Researcher: The target is the MD-2-related lipid-recognition domain-containing protein from Arctia plantaginis: MLRLVLLLAVFSLVKAQTTNVEQCVIHQGALPVNTYVEGCLNPPCFVEPGGDAVLHLIFNAPHLITSMETLVTVEVPGLGVLQFPLEEYAVTCNFLTNSYCPILPGEVLQYSLRLNIPAIISSITVMIEFYVVDEHKNTVMCLRVPVTVP

The starting binder is a nanobody, numbered sequentially along its chain: QVQLVETGGGLVQTGGSLRLSCKASGRTSWIFSIGWFRQAPGKERDFVAKINWADGDTTYADSVKGRFTISRDNASNMVYLLMNNLKPEDTAVYYCAAIDFFLVLLSGLEPYDYWGQGTQVTVSS

Co-folded model of the target and the binder:
């Protein structure tokens, strides 16, 4: 009974949530194995002004990787394409939750990132391409998702 | 909350060179770009050059292309303007300015909201 209850509790805790993200069109790269933007199953994903955008990824390492960089492209209707300045958040290895660099070929990586959205941002919808490159600038993964700040 | 301080101005002869420096301090996260502007006496403030913080992409006014080079050092929060082959018409107060990424998103424009006090460049004949 206790082992069955623990199994059901663990199954409930690890029940994957998945955001229905798109294949990238600006950049190239395979989708992550799983993408979950907290509070978002079917995009557009809503983030409150002043709130946090929280992203969880599962993706594969196709080869030995010594370092990775996270890059964000923001496509804005009427304005075009902008690069988001992630700064220290661009160091992908610092946001892995199940491993650390260097990464062995075939590792399954779990990644989490929390970004605060300034309260002055509201009433906007953008297309986000969120991607990771290795030390040779080869794309490891790419996802595309619309985000709305109401 | 971004503070910008220009240095490196001065007097130089026609054909000479100067390097201006702009140090950004305070809350420098989320800077979209830093630009240089100049204002000659009795004239409007003119765009000179800008550099995007995330990818280093640069843009120049036509009047300075090939003579001026903008560059950055993110480790020191410094932006430089190397000015070569200076002409008397380059005489002006030079300002560095910054814009936040989210202000670009909100406005759809590049309204530079943070300005330095300026540094004088004088090009003599």
């Amino acid at each position: 009974m206790l082992r069955l209850v623990l199994l059901l509790a663990v199954f409930s805790l690890v029940k994957a949530q998945t955001t229905n993200v798109e294949q990238c069109v600006i950049h190239q790269g395979a989708l992550p194995v799983n993408t979950y933007v907290e509070g978002c199953l079917n995009p557009p994903c809503f983030v409150e002004p002043g709130g946090d955008a929280v992203l969880h990824l599962i993706f594969n390492a196709p080869h030995l990787i010594t370092s990775m960089e996270t890059l964000v492209t923001v496509e804005v209707p009427g304005l075009g394409v902008l690069q988001f300045p992630l700064e220290e958040y661009a160091v992908t290895c610092n946001f892995l939750t199940n491993s650390y660099c260097p990464i062995l070929p075939g590792e399954v990586l779990q990644y989490s990132l929390r970004l605060n959205i300034p309260a002055i941002i509201s009433s906007i919808t953008v297309m986000i391409e969120f991607y990771v490159v290795d030390e040779h600038k080869n794309t490891v993964m790419c996802l595309r998702v619309p985000v709305t700040v109401p | 909350q971004v503070q910008l301080v220009e240095t490196g101005g001065g007097l130089v002869q026609t054909g000479g060179s100067l390097r201006l420096s702009c140090k950004a301090s305070g809350r420098t996260s989320w800077i979209f770009s830093i630009g240089w502007f100049r204002q000659a006496p009795g004239k409007e403030r003119d765009f000179v050059a800008k550099i995007n913080w995330a990818d280093g992409d640069t843009t120049y006014a036509d009047s300075v292309k090939g003579r001026f080079t903008i560059s950055r050092d993110n480790a020191s929060n410094m932006v430089y303007l190397l000015m070569n082959n200076l002409k008397p018409e380059d005489t002006a107060v030079y300002y560095c300015a910054a814009i936040d990424f989210f202000l670009v998103l909100l406005s759809g424009l590049e309204p530079y909201d943070y300005w330095g006090q300026g540094t004088q460049v004088t090009v003599s004949s």

Where does it sit?

Modeller: On a largely hydrophobic patch of strands and loops, around target residues 74–89 and 118–126. The binder's CDR1 and CDR2 lie along target L82 to Y89, while CDR3 reaches across to P118, I121 and I124. All structures and binding effects here are computed from modelled interfaces, not measured. Each step mutates the template, the best binder so far.

Researcher: Does F101Y/F102Y/L106F do anything to binding?

Modeller: Yes, it is predicted to weaken it greatly. In the template, these CDR3 residues cover nonpolar target side chains, including L82, F84 and I121. Added hydroxyls and bulk may fit poorly there, but the variant has no reliable pose to show which matters.

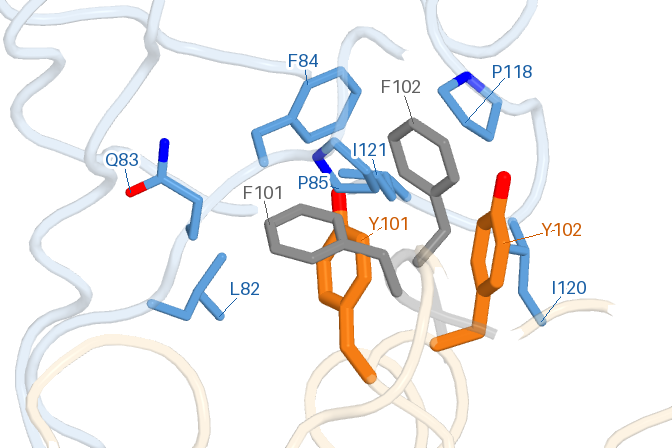
F101Y and F102Y near target L82, F84 and I121, with old side chains gray, new ones orange and target residues blue. In every panel, a dashed line is a polar contact in that particular model; the text counts only contacts that most of the models share.

Researcher: Is A54Q/F102L/L106I likely to hurt the interaction?

Modeller: No, it is predicted to help, and this becomes the template. In CDR2, Q54 hydrogen-bonds to the backbone of target Q83, which alanine's side chain cannot do. L102 gives up target F84, and both it and I106 gain I120 while keeping I121. Branched aliphatic groups plausibly suit that loop, though the credit is shared.

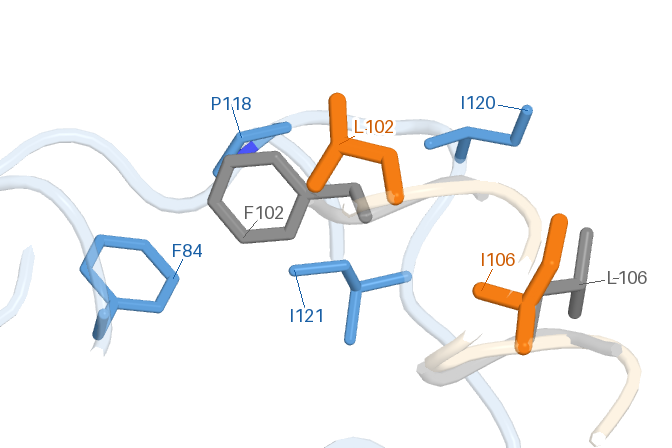
F102L and L106I beside target F84, P118, I120 and I121.

Researcher: Assume S33A/Q54A/L109G is introduced. Is binding predicted to drop?

Modeller: Yes, it is. A54 still touches target Q83 but loses the hydrogen bond, the likeliest cause. Binder position 33 has no stable contact either way, and G109 only grazes target L79.

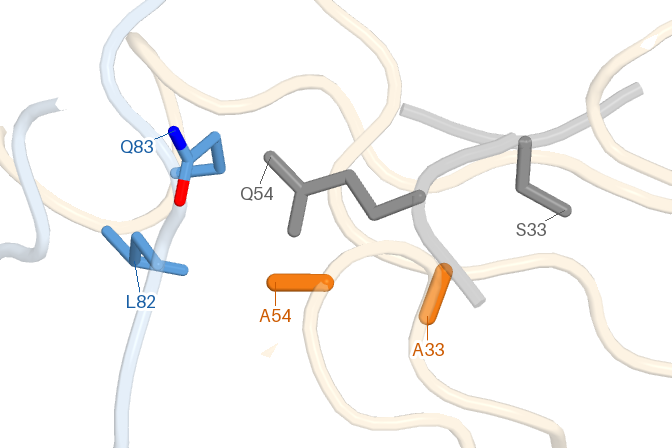
Q54A and S33A with target L82 and Q83.

Researcher: Does L103H/I106L/G108A bind more poorly than the template?

Modeller: Yes, much more poorly in the predictions, with no dependable pose. The template's I106 rests on target I120 and I121, while its L103 and G108 hardly reach the target. Leucine at 106 is tolerated in the starting binder, so the contacts leave this loss unexplained.

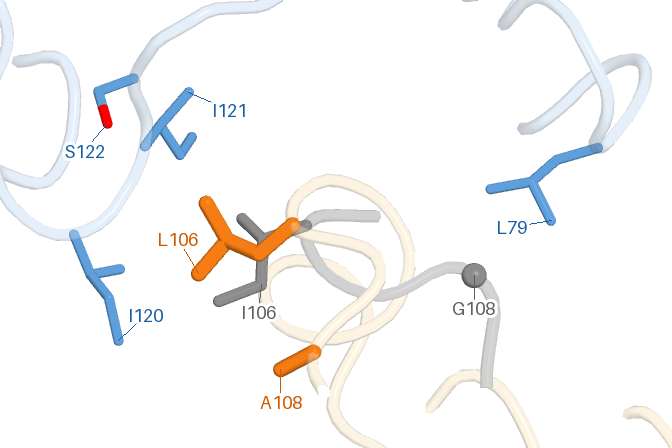
I106L and G108A near target L79, I120 and I121.

Researcher: Rank D55G/F101G/I106A against the template: which binds more strongly?

Modeller: The variant, by a large predicted margin, so it becomes the template. G101 gives up phenylalanine's contacts along target L82 to P85, apart from a brush with L82. A106 keeps only target I120, and binder position 55 has no stable contact before or after. Q54 even loses its hydrogen bond. But CDR1 gains: S29 meets target P85, W30 meets L82 and F32 meets L79. Removing bulk may let CDR1 settle closer.

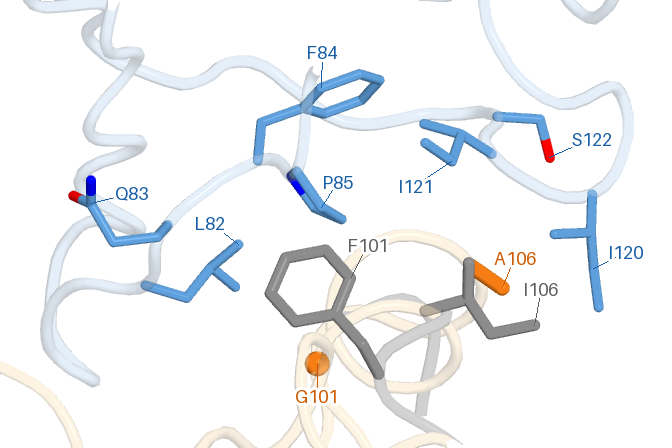
F101G and I106A with target L82 to P85, I120 and I121.

Researcher: Does V104Y/L105A/A106K change binding at all?

Modeller: Yes, it is predicted to weaken it sharply, and no trustworthy pose emerges. In the template, V104 touches target V76, L105 bridges L82 and I121, and A106 meets I120. Shortening that bridge, enlarging its neighbour or placing a charge beside isoleucine could each be costly.

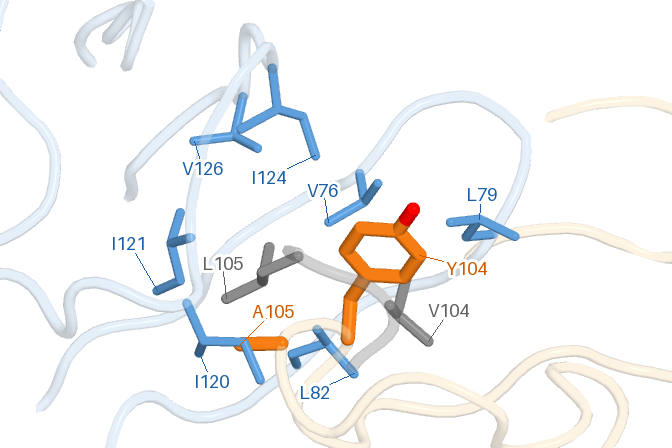
L105A and V104Y near target V76, L82 and I121.

Researcher: Is F32Y/Q54N/G101F likely to hurt?

Modeller: Yes, the predicted loss is large. F101 regains target L82 to P85, but the pose shifts. Binder residue 32, which spanned target L79 to L82, keeps only L82. The shorter N54 keeps Q83 but loses target V81 and L82. The restored ring may displace these neighbours, although no mutation is isolated.

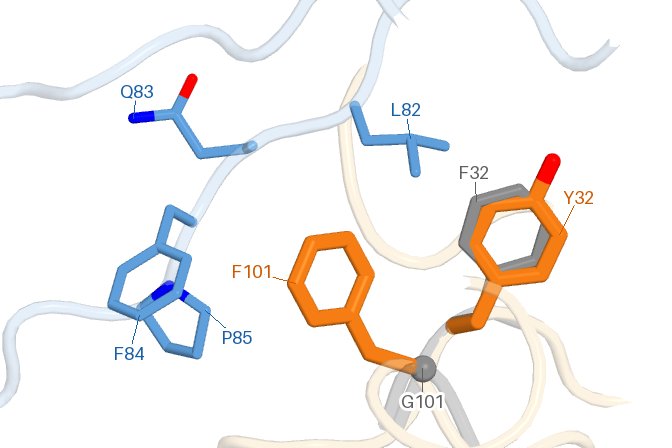
F32Y and G101F by target L82 to P85, with the old binder laid onto the new pose.

Researcher: With F32N/Q54A/A106T, is binding expected to fall?

Modeller: Yes, steeply. N32 retains only target L82, and A54 merely skims Q83, while T106 touches I120 as alanine did. The smaller side chains at 32 and 54 probably leave the target's L79 to Q83 stretch poorly covered.

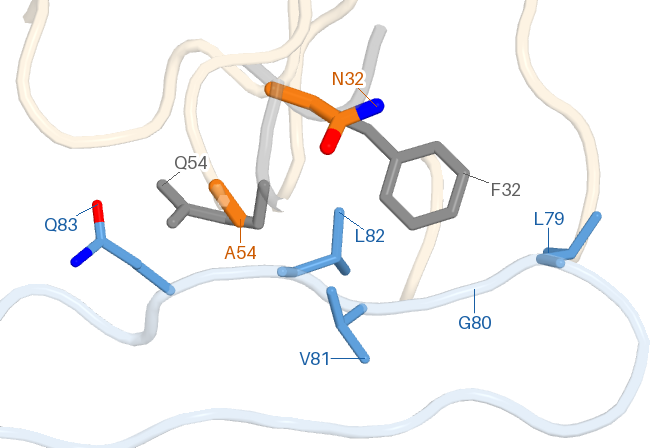
F32N and Q54A along target L79 to Q83.

Researcher: Is S29A/F32Y/L103D a poorer binder than the template?

Modeller: No, it is predicted to bind more strongly, and it becomes the template. Y32 leaves target L79 but lies along G80 to L82 and hydrogen-bonds to the G80 backbone. A29 keeps serine's contact with target P85, and D103, like leucine, only grazes I120. The new bond is a plausible source of the gain. Tyrosine lacks it alongside N54 and F101, so its value seems to depend on those neighbours.

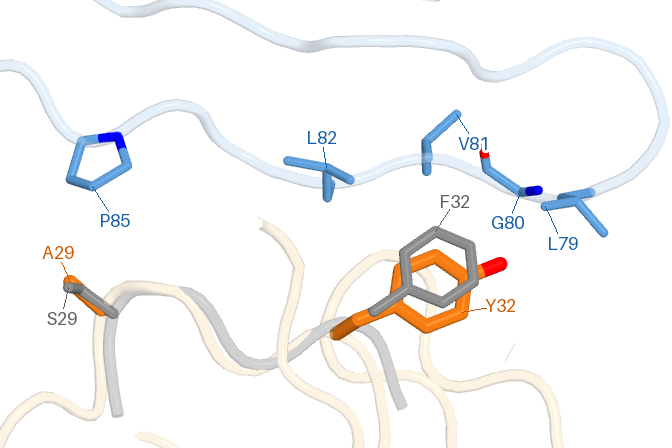
F32Y and S29A with target G80, V81, L82 and P85.

Researcher: Which ranks higher, S107T/G108L/L109N or the template?

Modeller: Neither; predicted binding is about equal, and the template stays. L108 reaches target I124, but the binder's W30 loses L82, perhaps offsetting that. T107 makes no stable contact, and N109 brushes target L79 as leucine did.

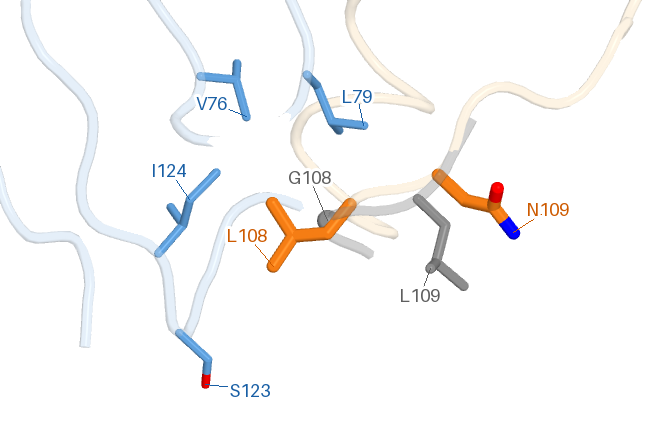
G108L and L109N near target V76, L79 and I124.

Researcher: Does Y32F/G101F/L102F have any effect?

Modeller: Yes, predicted binding is much weaker. Both CDR3 phenylalanines reach target F84 and P85, but F32 loses the G80 hydrogen bond and keeps only L82, while the binder's W30 loses L82 and F84. New hydrogen bonds from W30 to target E87 and Q54 to Q83 do not rescue it. Bulky CDR3 rings may compete with CDR1 for this surface.

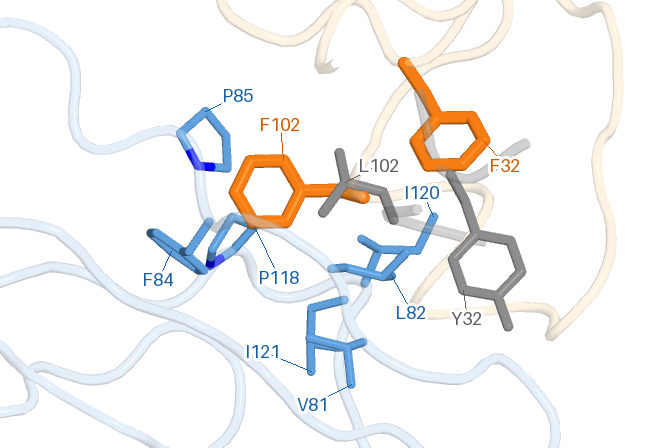
L102F and Y32F with target L82, F84, P85 and I121.

Researcher: Would S33A/G108Y/L109N harm the interaction?

Modeller: No, it is predicted to improve it, and this is the new template. Where glycine scarcely touched target L79, Y108 lies against V76, P77, L79 and I124 and hydrogen-bonds to the P77 backbone. A33 has no stable contact, and N109 also appears in the neutral L108 variant. Tyrosine is therefore the likeliest contributor, pairing a broad nonpolar face with a polar tip.

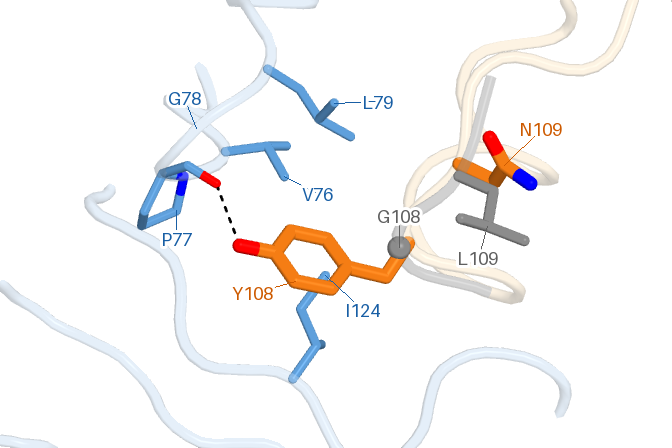
G108Y and L109N with target V76, P77, L79 and I124.

Researcher: Suppose Y32N/Q54A/A106I goes in. Does predicted binding drop?

Modeller: Yes, by a lot. N32 loses the hydrogen bond to target G80, and both N32 and A54 touch only L82. I106 reaches nothing beyond alanine's partner, target I120. Again, shrinking 32 and 54 appears to uncover the strand.

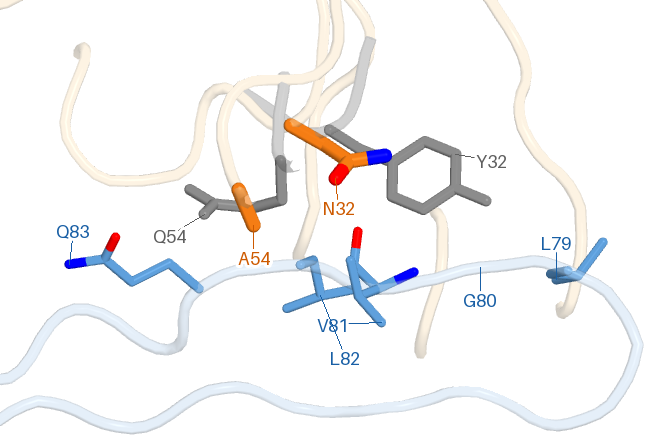
Y32N and Q54A along target G80 to Q83.

Researcher: Does Y32F/G101P/Y108K bind less well than the template?

Modeller: Yes, far less well in the model. Both tyrosine hydrogen bonds disappear: F32 keeps only target L82, and K108 only I124. P101 touches target L82, while the binder's W30 loses it. Lysine is probably a poor substitute for a ring on this nonpolar surface, and proline may also constrain CDR3.

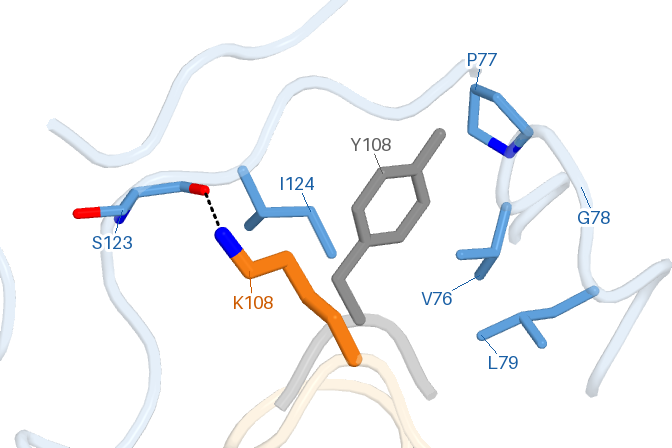
Y108K beside target V76, P77, L79 and I124.

Researcher: Rank Q54I/L105R/A106G against the template.

Modeller: The template is predicted to bind far more strongly, and the variant has no reliable pose. The mutations replace Q54's contact surface along target V81 to Q83, put a charge where L105 bridges L82 and I121, and remove the methyl touching I120. Their separate costs are unknown.

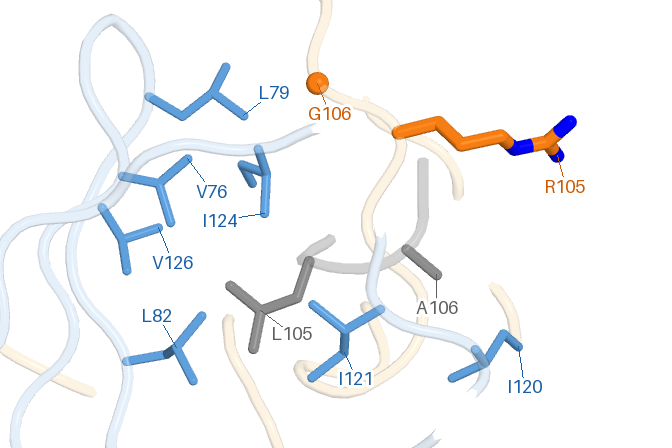
L105R and A106G near target L82, I120 and I121, with the variant laid onto the earlier design's pose.

Researcher: Which design is best overall?

Modeller: The template from step 12, with a confidently modelled interface and far stronger predicted binding than the start. It carries S29A/F32Y/S33A/A54Q/D55G/F101G/F102L/L103D/L106A/G108Y/L109N: QVQLVETGGGLVQTGGSLRLSCKASGRTAWIYAIGWFRQAPGKERDFVAKINWQGGDTTYADSVKGRFTISRDNASNMVYLLMNNLKPEDTAVYYCAAIDGLDVLASYNEPYDYWGQGTQVTVSS

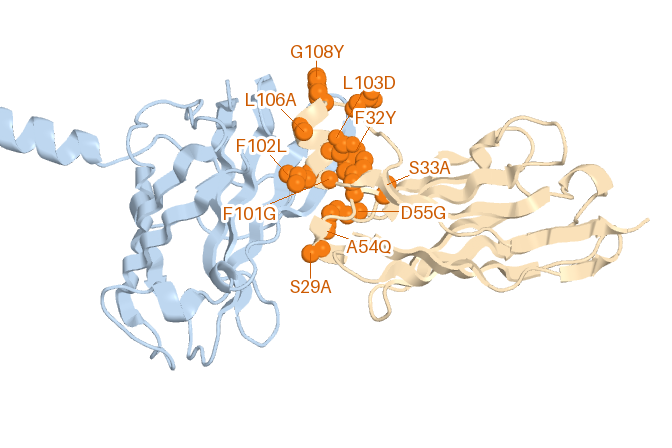
The whole final complex, with the target pale blue, the binder pale orange and side chains that differ from the start as orange spheres.

Researcher: What does this target want from a binder?

Modeller: The predictions favor nonpolar coverage with hydrogen bonds to the target backbone at its edges. On the binder, that means tyrosines at 32 and 108, reaching target G80 and P77. It also means tryptophan at 30 over target L82, F84 and P85, and a long glutamine at 54 along V81 to Q83. Leucines at 102 and 105 cover target I121 and its surroundings, with a small alanine at 106 against I120. Glycine at 101 seems to leave CDR1 room.

The predictions disfavor restoring bulk at 101, shortening 32 or 54, and putting positive charge at 105, 106 or 108, whereas peripheral 103 and 109 accept polar residues. Because the mutations come in groups, these preferences are inferences, and they can depend on neighbouring residues.